The binder covers a patch of TssJ, a type VI secretion system lipoprotein from the Bacteroidota/Chlorobiota group, where helical, strand and loop residues meet. The patch mixes aliphatic and aromatic side chains with charged groups and exposed backbone.

Target sequence: MKKNIHYILIFSFLIFFIEGCDEGISPEEEPLVAEAHGIEGTLYFTNWPPADSVIDLRLVAFLNYPPVDIISEVLQGRAKYTDKLPYGVDSINFTLILNPLPADTIRCIAVGQQFGNNIQEDWRLVGVYYTPGDSSFPGRVFIPPDSIVGGINIKVDYKKLPPQP

Starting binder, a 78-residue minibinder: ENIFEILAARFYEMLQDLLEQGIVKSEEEMEEIFEGFIEASRDIDSLIEYLKSMAKRVGEDSSHYLLLMIMISVLEQQ

A model of the two together, with the target as the first chain:
């Protein structure tokens, strides 16, 4: 028989410990902070180009530096990235959850823009994370197990693009 | 090393994420989708159509959509 079915059942004796007849709370995992592994921070944007040149926009975490290129790193499993970022905002907070690797170092965190219709070639980096006080080299970020490392803030100024790798 | 193995690895990783997100409803469904990928991969045009169908399911803003479009672009250049 399938289990799940879904006999509520089955776990119902634990239900006697539900205090609060909550409307359908899930009875278990209180604050799901464990098992999270990633980065978070804020992106700040100035001097946006025309909207039709921002076909796609993502926060990208590269496990290697320098990357061969954005698409190659994605296909080889060496880059992870967010859902699409909005156009035209002054700032946005992001969280990027990474696959559970036990303690890993991200070697470059950047904002990537697709600026033309060739999805394999028409990408550029428009912002790079630097550790405070050192803008000569992309900031590396060590991520401990079960941790989301905050404070990953990137200023994207379209009149002052970073060096491309 | 070969392009099919690379794409299969990324596709399977995508399915694991979709299962955690609830877009794929069960491990059985995940395995059926991956078997469909393997079966479609016998012919490049069939694999492209399979990936296009999956792309409609995940939504354009998704990180998974971009991955699928990259895969399709690579296959179209084979």
């Amino acid at each position: 028989m399938k289990k799940n079915i879904h006999y509520i059942l089955i776990f119902s004796f634990l239900i006697f410990f539900i205090e609060g007849c909550d409307e359908g709370i899930s009875p278990e995992e209180e604050p799901l902070v464990a098992e999270a592994h990633g980065i978070e921070g804020t992106l700040y944007f100035t001097n946006w180009p025309p909207a039709d040149s921002v076909i796609d926009l993502r926060l990208v975490a590269f496990l290697n530096y320098p990357p061969v290129d954005i698409i190659s790193e994605v296909l080889q499993g060496r880059a992870k990235y967010t859902d699409k970022l909005p156009y035209g905002v002054d700032s946005i907070n992001f969280t990027l959850i990474l696959n559970p690797l036990p303690a890993d170092t991200i070697r470059c965190i950047a904002v990537g823009q697709q600026f033309g219709n060739n999805i394999q070639e028409d990408w550029r980096l428009v912002g790079v994370y630097y550790t405070p006080g050192d803008s000569s080299f992309p900031g590396r970020v060590f991520i401990p197990p079960d941790s989301i490392v905050g404070g990953i803030n990137i200023k994207v100024d379209y009149k002052k693009l970073p060096p491309q790798p | 090393e070969n392009i099919f193995e690379i794409l299969a690895a990324r596709f399977y990783e995508m399915l694991q994420d979709l299962l955690e997100q609830g877009i794929v409803k069960s491990e059985e469904e995940m395995e059926e989708i991956f078997e469909g990928f393997i079966e479609a991969s016998r012919d490049i045009d069939s694999l492209i159509e399979y990936l296009k169908s999956m792309a409609k399911r995940v939504g354009e803003d998704s990180s998974h959509y971009l991955l699928l479009m990259i895969m399709i672009s690579v296959l179209e250049q084979q």

Every structure and every effect on binding described here comes from computation, not from experiment.

The binder's first helix lies against target Leu75 and Gly77. A binder loop meets target Arg58 and Lys84, and the fourth helix then runs from target Asp83 and Tyr81, past Trp123, Ile119 and Ile71, to Gln120. Each step edits the running best, initially the starting design, and is compared with it.

The first step is L7E/V74P/Q77G. Binder Leu7 and Val74 graze target Leu75, Val74 also brushes target Gln120, and binder Gln77 hydrogen-bonds to Gln120. Predicted affinity falls sharply. Pro74 rests against Gln120, but Glu7 and Gly77 find no lasting partner, and binder Ser73 loses its hold on Gln120. Proline and glycine both tend to destabilize helices, so the end of the fourth helix may suffer, though no single edit can be blamed.

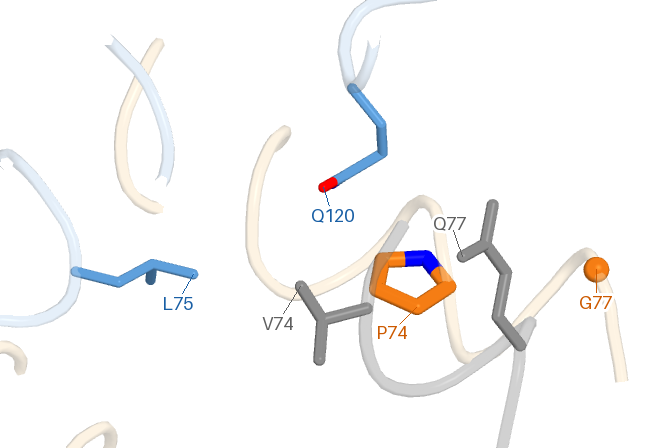
V74P and Q77G near target Leu75 and Gln120, with old side chains gray, new ones orange and target residues blue. These views use one predicted model apiece and draw its polar contacts as dashes; a bond that most other predictions lack is treated as absent in the text.

Next comes I70R/V74A/Q77L. Binder Ile70 nestles among target Ile71, Leu75 and Ile119, while binder Val74 and Gln77 lie by target Gln120. The variant ranks far lower. It has no reliable modelled placement, so there are no new contacts to read. Burying a charged arginine among hydrocarbon side chains is a plausible cause, but the three edits are not separated.

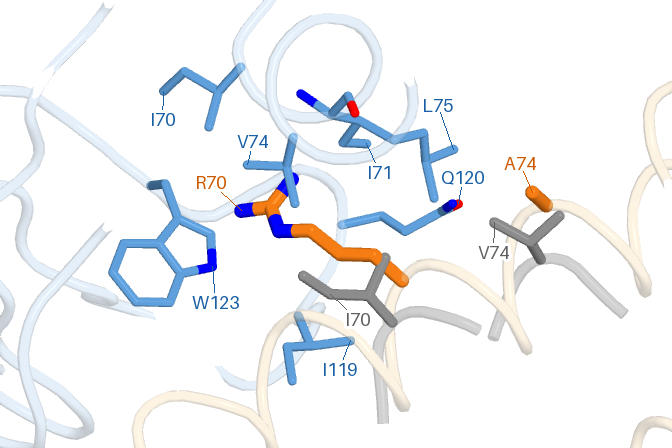
I70R and V74A with target residues including Ile71, Leu75, Ile119 and Gln120.

D61W changes a binder loop residue that lies against target Lys84 and uses its backbone to hydrogen-bond with Lys84 and Arg58. The edit is predicted to impair binding. Trp61 keeps these contacts, although the binder shifts, so they do not explain the result. Aspartate may better suit the loop's shape or the positive charges nearby.

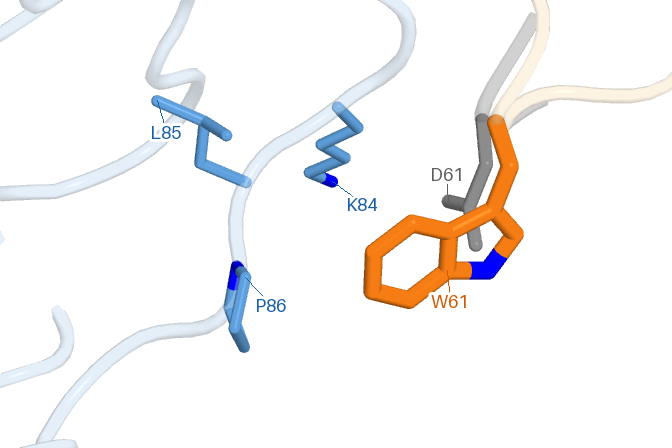
D61W beside target Lys84, Leu85 and Pro86.

R10Y/V74N/Q77H touches both contacting helices. Binder Arg10 lies over target Leu75 and Gly77 and hydrogen-bonds to the Leu75 backbone, while binder Val74 and Gln77 border target Gln120. The combination is predicted to be very harmful, and the complex cannot be modelled with confidence. Tyrosine may be unable to reproduce arginine's flexible reach to that backbone, although the other edits could matter as much.

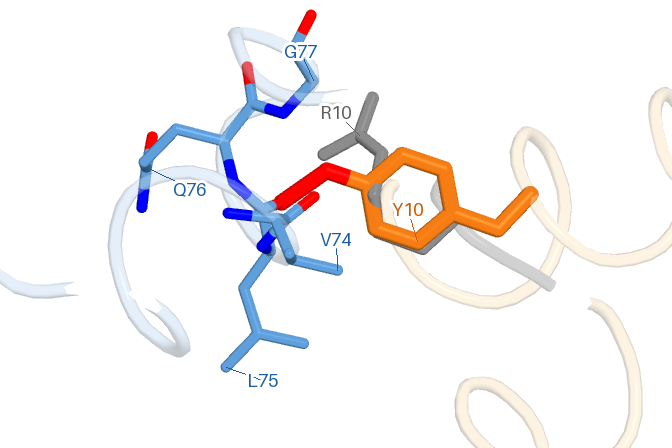
R10Y near target Val74, Leu75, Gln76 and Gly77.

In E60R/I70A/V74L, binder Glu60 starts at the fringe of target Arg58, binder Ile70 in its hydrophobic cluster, and binder Val74 just within reach of target Leu75 and Gln120. Predicted affinity drops steeply. Arg60 gains a backbone hydrogen bond to Arg58 and Leu74 remains peripheral, but Ala70 reaches only Leu75, and the helix loses hydrogen bonds to Gln120. An underfilled cluster is a reasonable suspect among the changes.

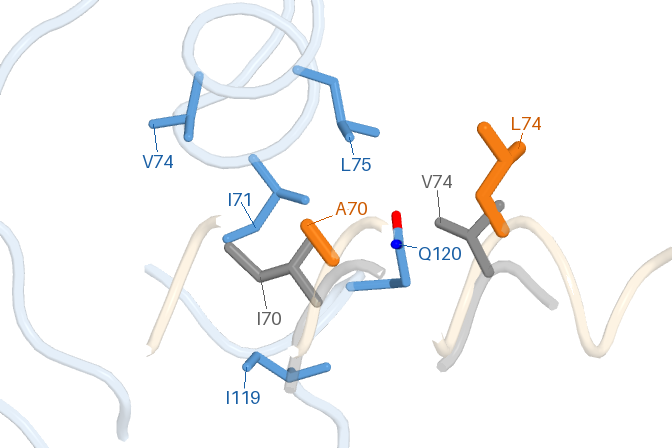
I70A and V74L with target Ile71, Val74, Leu75, Ile119 and Gln120.

L66Y acts alone on binder Leu66, which sits in a pocket lined by target Arg58, Tyr81, Ile119 and Trp123. This design ranks much lower. Tyr66 still touches Tyr81, Ile119 and Trp123 and even hydrogen-bonds to Trp123, but it no longer packs against Arg58. The long, flat ring and its hydroxyl probably fit less well than leucine's compact branch, and a new hydrogen bond need not repay a poorer fit.

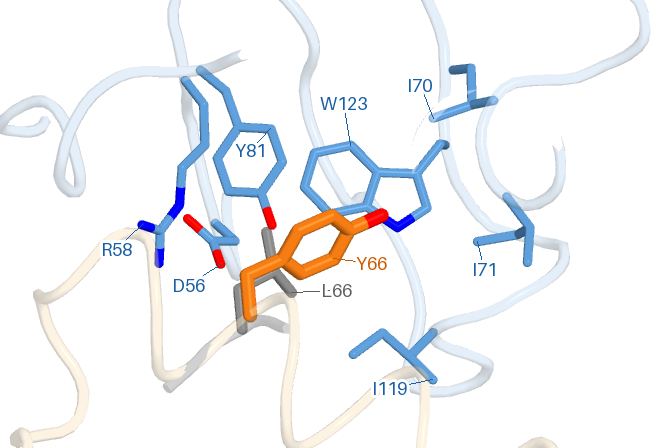
L66Y among target residues including Arg58, Tyr81, Ile119 and Trp123.

L66Q/S73K/Q77E pairs an edit in that pocket with edits to binder Ser73 and Gln77, both hydrogen-bonded to target Gln120. Together they are predicted to impair binding severely. In a shifted pose, Gln66 bonds to target Asp56 but leaves Arg58 and Trp123, and neither Lys73 nor Glu77 hydrogen-bonds to Gln120. The loss could arise at either site or both.

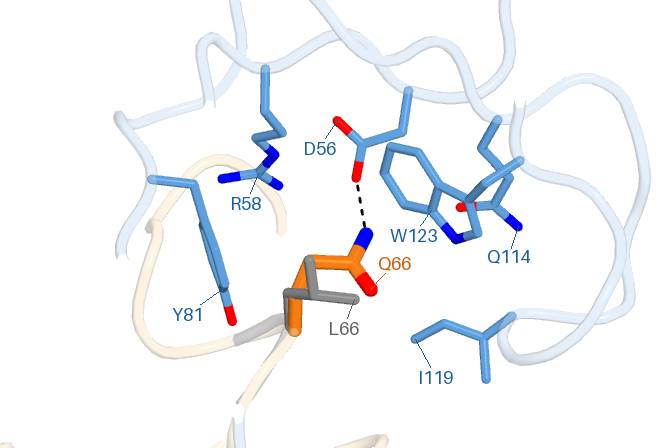
L66Q with target Asp56, Arg58, Tyr81, Ile119 and Trp123, the old binder superimposed on the new pose.

L66I swaps the binder's pocket leucine, with its contacts to target Arg58, Tyr81, Ile119 and Trp123, for an isomer. The edit is predicted to be harmless but brings no gain, so leucine stays. Ile66 keeps Arg58, Tyr81 and Trp123, while binder Met69 takes up the contact with Ile119. The pocket appears to accept different branching when size and hydrophobicity are preserved.

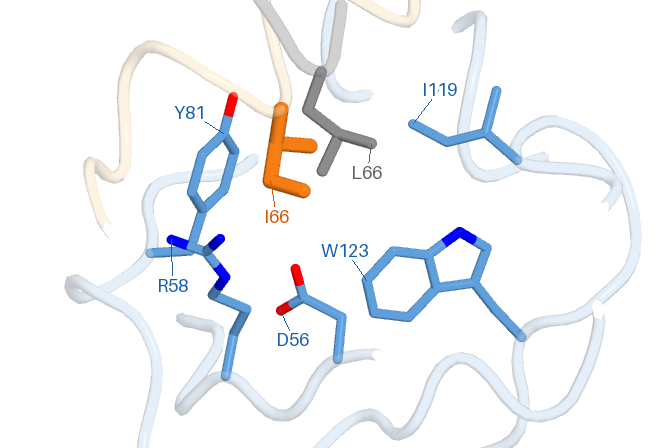
L66I with target Asp56, Arg58, Tyr81, Ile119 and Trp123.

I70N places an amide where binder Ile70 meets target Ile71, Leu75 and Ile119. Predicted affinity falls a long way. Asn70 retains only Ile71, the binder moves, and hydrogen bonds to target Tyr81 and Gln120 disappear. Because this edit stands alone, it gives the clearest evidence that position 70 needs a substantial nonpolar side chain, a reading consistent with the arginine and alanine variants.

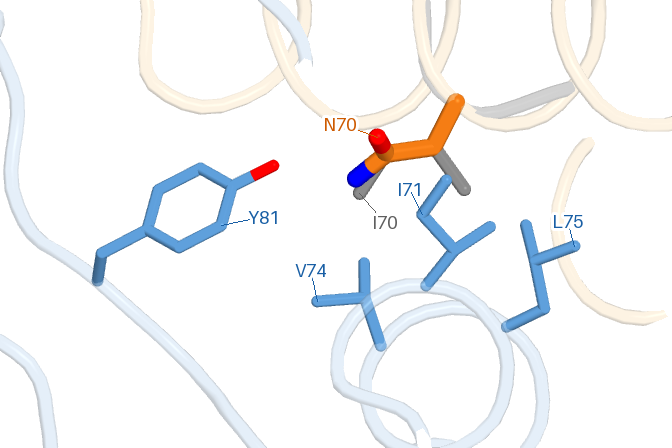
I70N with target Ile71, Val74, Leu75 and Tyr81, the old binder overlaid on the new pose.

With L66E, an acid replaces the binder leucine that lies against target Arg58 and the nearby hydrophobic side chains. The result ranks far below the running best. Glu66 forms a salt bridge with Arg58 and a hydrogen bond to target Tyr81, yet abandons Ile119 and Trp123. The binder shifts, and its Asp61 lets go of target Arg58 and Lys84. Pairing the charges apparently cannot make up for stripping water from a carboxylate and losing nonpolar packing.

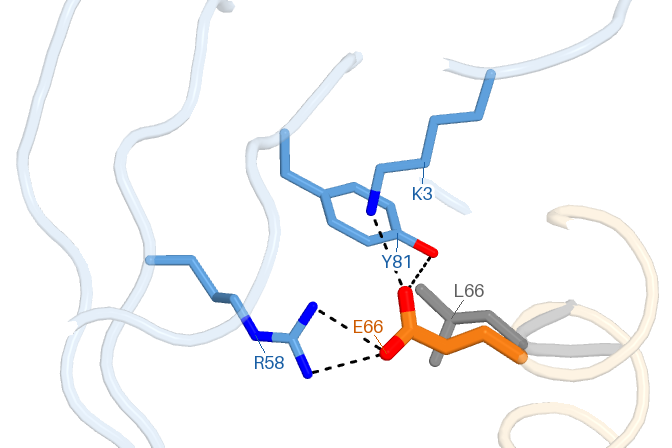
L66E with target Lys3, Arg58 and Tyr81, the old binder superimposed on the new pose.

L66Q/L67Q/Q77S alters the binder's pocket leucine, its neighbour Leu67, whose backbone bonds to target Tyr81, and Gln77, a partner of target Gln120. The set is predicted to be strongly harmful. No dependable pose emerges. A polar residue at 66 would fit the earlier losses there, though its share of this one is unknown.

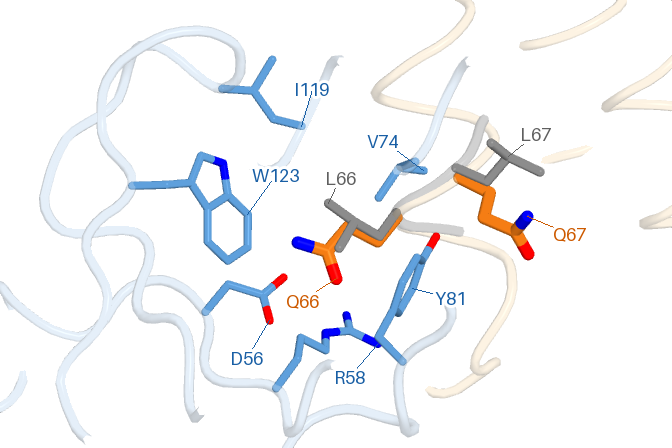
L66Q and L67Q near target Arg58, Val74, Tyr81, Ile119 and Trp123, the variant overlaid on the earlier design's pose.

S63A removes the hydroxyl from binder Ser63, which packs against target Tyr81 and makes backbone hydrogen bonds to Tyr81 and Asp83. The edit is predicted to improve binding, and this design becomes the running best. Ala63 makes the same contacts, so they offer no explanation. Alanine may favor the helix, or spare the cost of burying a hydroxyl beside the aromatic ring.

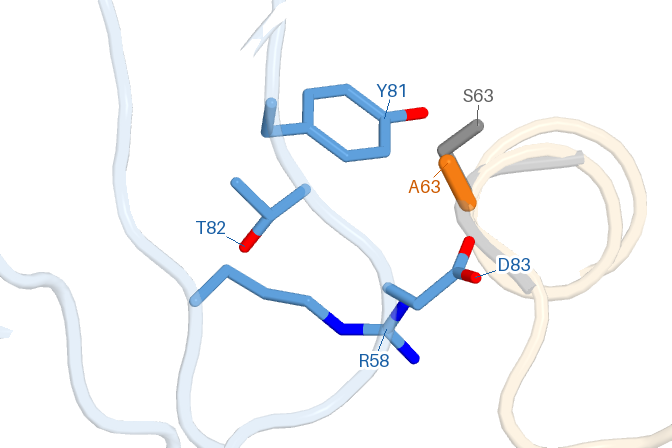
S63A with target Arg58, Tyr81, Thr82 and Asp83, the old binder laid over the new pose.

H64E/L67M/M69Q follows. Binder His64 has no persistent target partner, Leu67 bonds through its backbone to target Tyr81, and Met69 skims target Ile119. Predicted affinity rises, and all three edits join S63A in the running best. Met67 keeps the backbone bond and adds packing against target Val74, Gln69 stays peripheral, and Glu64 sits near the like charge of target Asp83. Methionine's longer reach is an appealing explanation, but the credit belongs to the set.

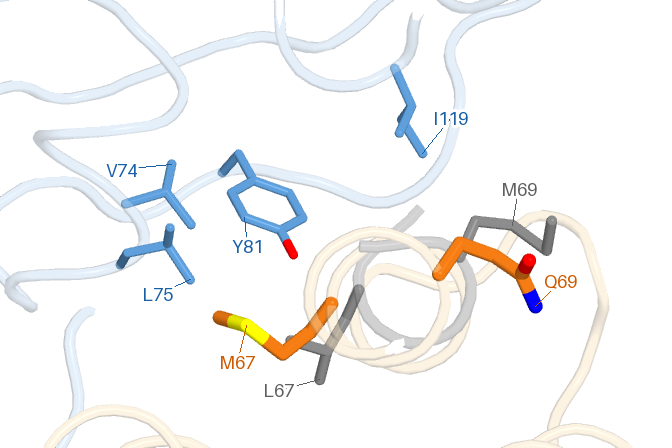
L67M and M69Q with target Val74, Leu75, Tyr81 and Ile119.

Q77S, now on its own, shortens the binder side chain that hydrogen-bonds to target Gln120. Predicted affinity is essentially unchanged, and the edit is not kept. Ser77 also bonds to Gln120, so either neutral polar residue seems to serve. This suggests that the leucine edits drove the loss in L66Q/L67Q/Q77S.

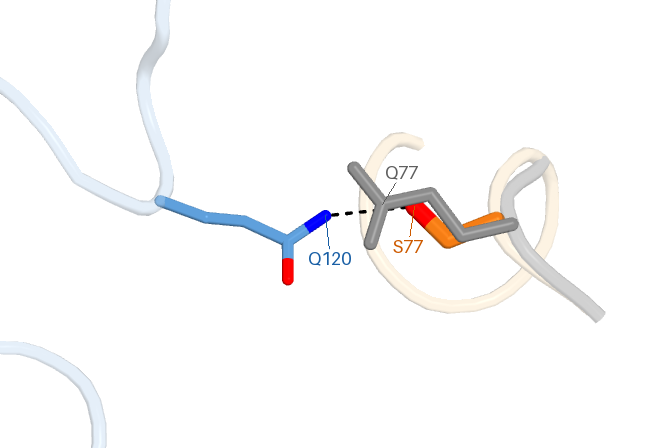
Q77S beside target Gln120.

A63N/L66V/V74H changes binder Ala63 against target Tyr81, Leu66 in the pocket, and Val74 at the rim near target Leu75. The variant ranks much lower. Asn63 bonds to target Asp83 but leaves Tyr81, Val66 falls short of target Ile119 and Trp123, and His74 touches Leu75. The pose shifts and binder Asp61 loses its contacts. More bulk at 63 and less at 66 may together unseat the helix.

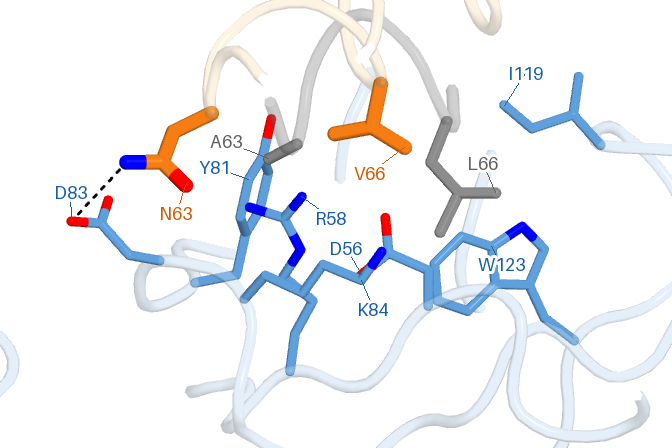
L66V and A63N with target residues including Arg58, Tyr81, Asp83, Ile119 and Trp123.

Q21F moves to the first helix, where binder Gln21 only brushes target Lys3. The design ranks about level with the running best, which stands. The pose shifts, but Phe21 finds no stable contact. A hydrophobic ring presumably adds little without a surface to settle on.

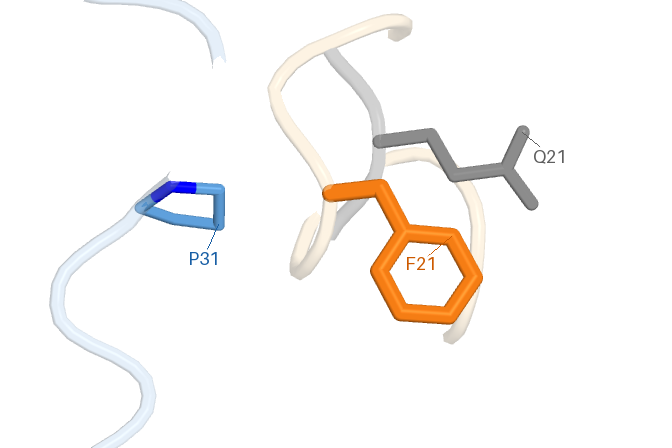
Q21F with target Pro31.

Q69A trims binder Gln69, which lies at the edge of target Ile119. It is predicted to be harmless and is not adopted. Ala69 touches Ile119 just as lightly, suggesting that the glutamine side chain is not needed for the gain seen with H64E/L67M/M69Q.

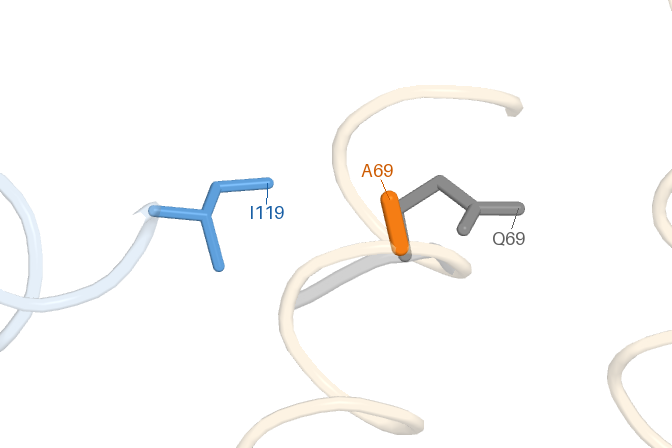
Q69A next to target Ile119.

E20V replaces binder Glu20, which hydrogen-bonds to target Asn99. Predicted affinity holds about steady, and the running best is unchanged. Val20 has no consistent target contact. The lost bond is probably exposed enough for water to replace it at little cost.

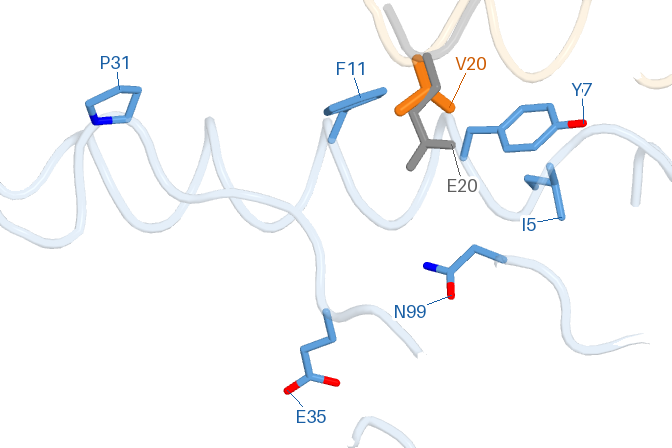
E20V with target residues including Ile5, Tyr7, Phe11 and Asn99.

The best design overall carries S63A/H64E/L67M/M69Q. It ranks higher than the start, and its interface is predicted with confidence.

Final binder sequence: ENIFEILAARFYEMLQDLLEQGIVKSEEEMEEIFEGFIEASRDIDSLIEYLKSMAKRVGEDSAEYLMLQIMISVLEQQ

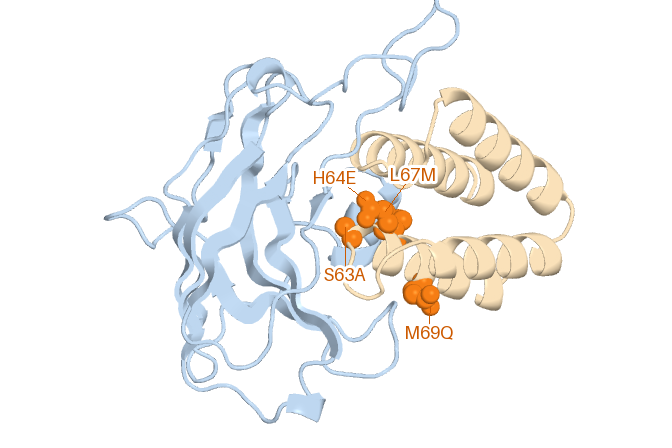
The whole final complex, with the target pale blue, the binder pale orange and side chains that differ from the start as orange spheres.

The predictions favor a binder that presents a nonpolar face on its fourth helix. Position 66 wants leucine or isoleucine in the pocket formed by target Arg58, Tyr81, Ile119 and Trp123, and position 70 does best with isoleucine against target Ile71, Leu75 and Ile119. Alanine is preferred to serine at 63, against target Tyr81. Methionine at 67 reaches target Val74, although it is supported only as part of a group of edits.

Around this core, the favored design keeps binder Asp61 at target Arg58 and Lys84, Arg10 at the backbone of target Leu75, and Ser73 and a neutral polar residue at 77 beside target Gln120. Binder Glu13 also forms a salt bridge with target Lys80, which no step tests. Binder positions 20, 21 and 69 tolerate the edits tried.

The modelled results argue against polar or charged residues at 66 and 70, tyrosine at 66 and tryptophan at 61. More tentatively, they discourage smaller side chains at 66 and 70 and helix breakers near target Gln120. On this surface, a new hydrogen bond or salt bridge is not predicted to compensate for giving up well-fitted hydrophobic packing.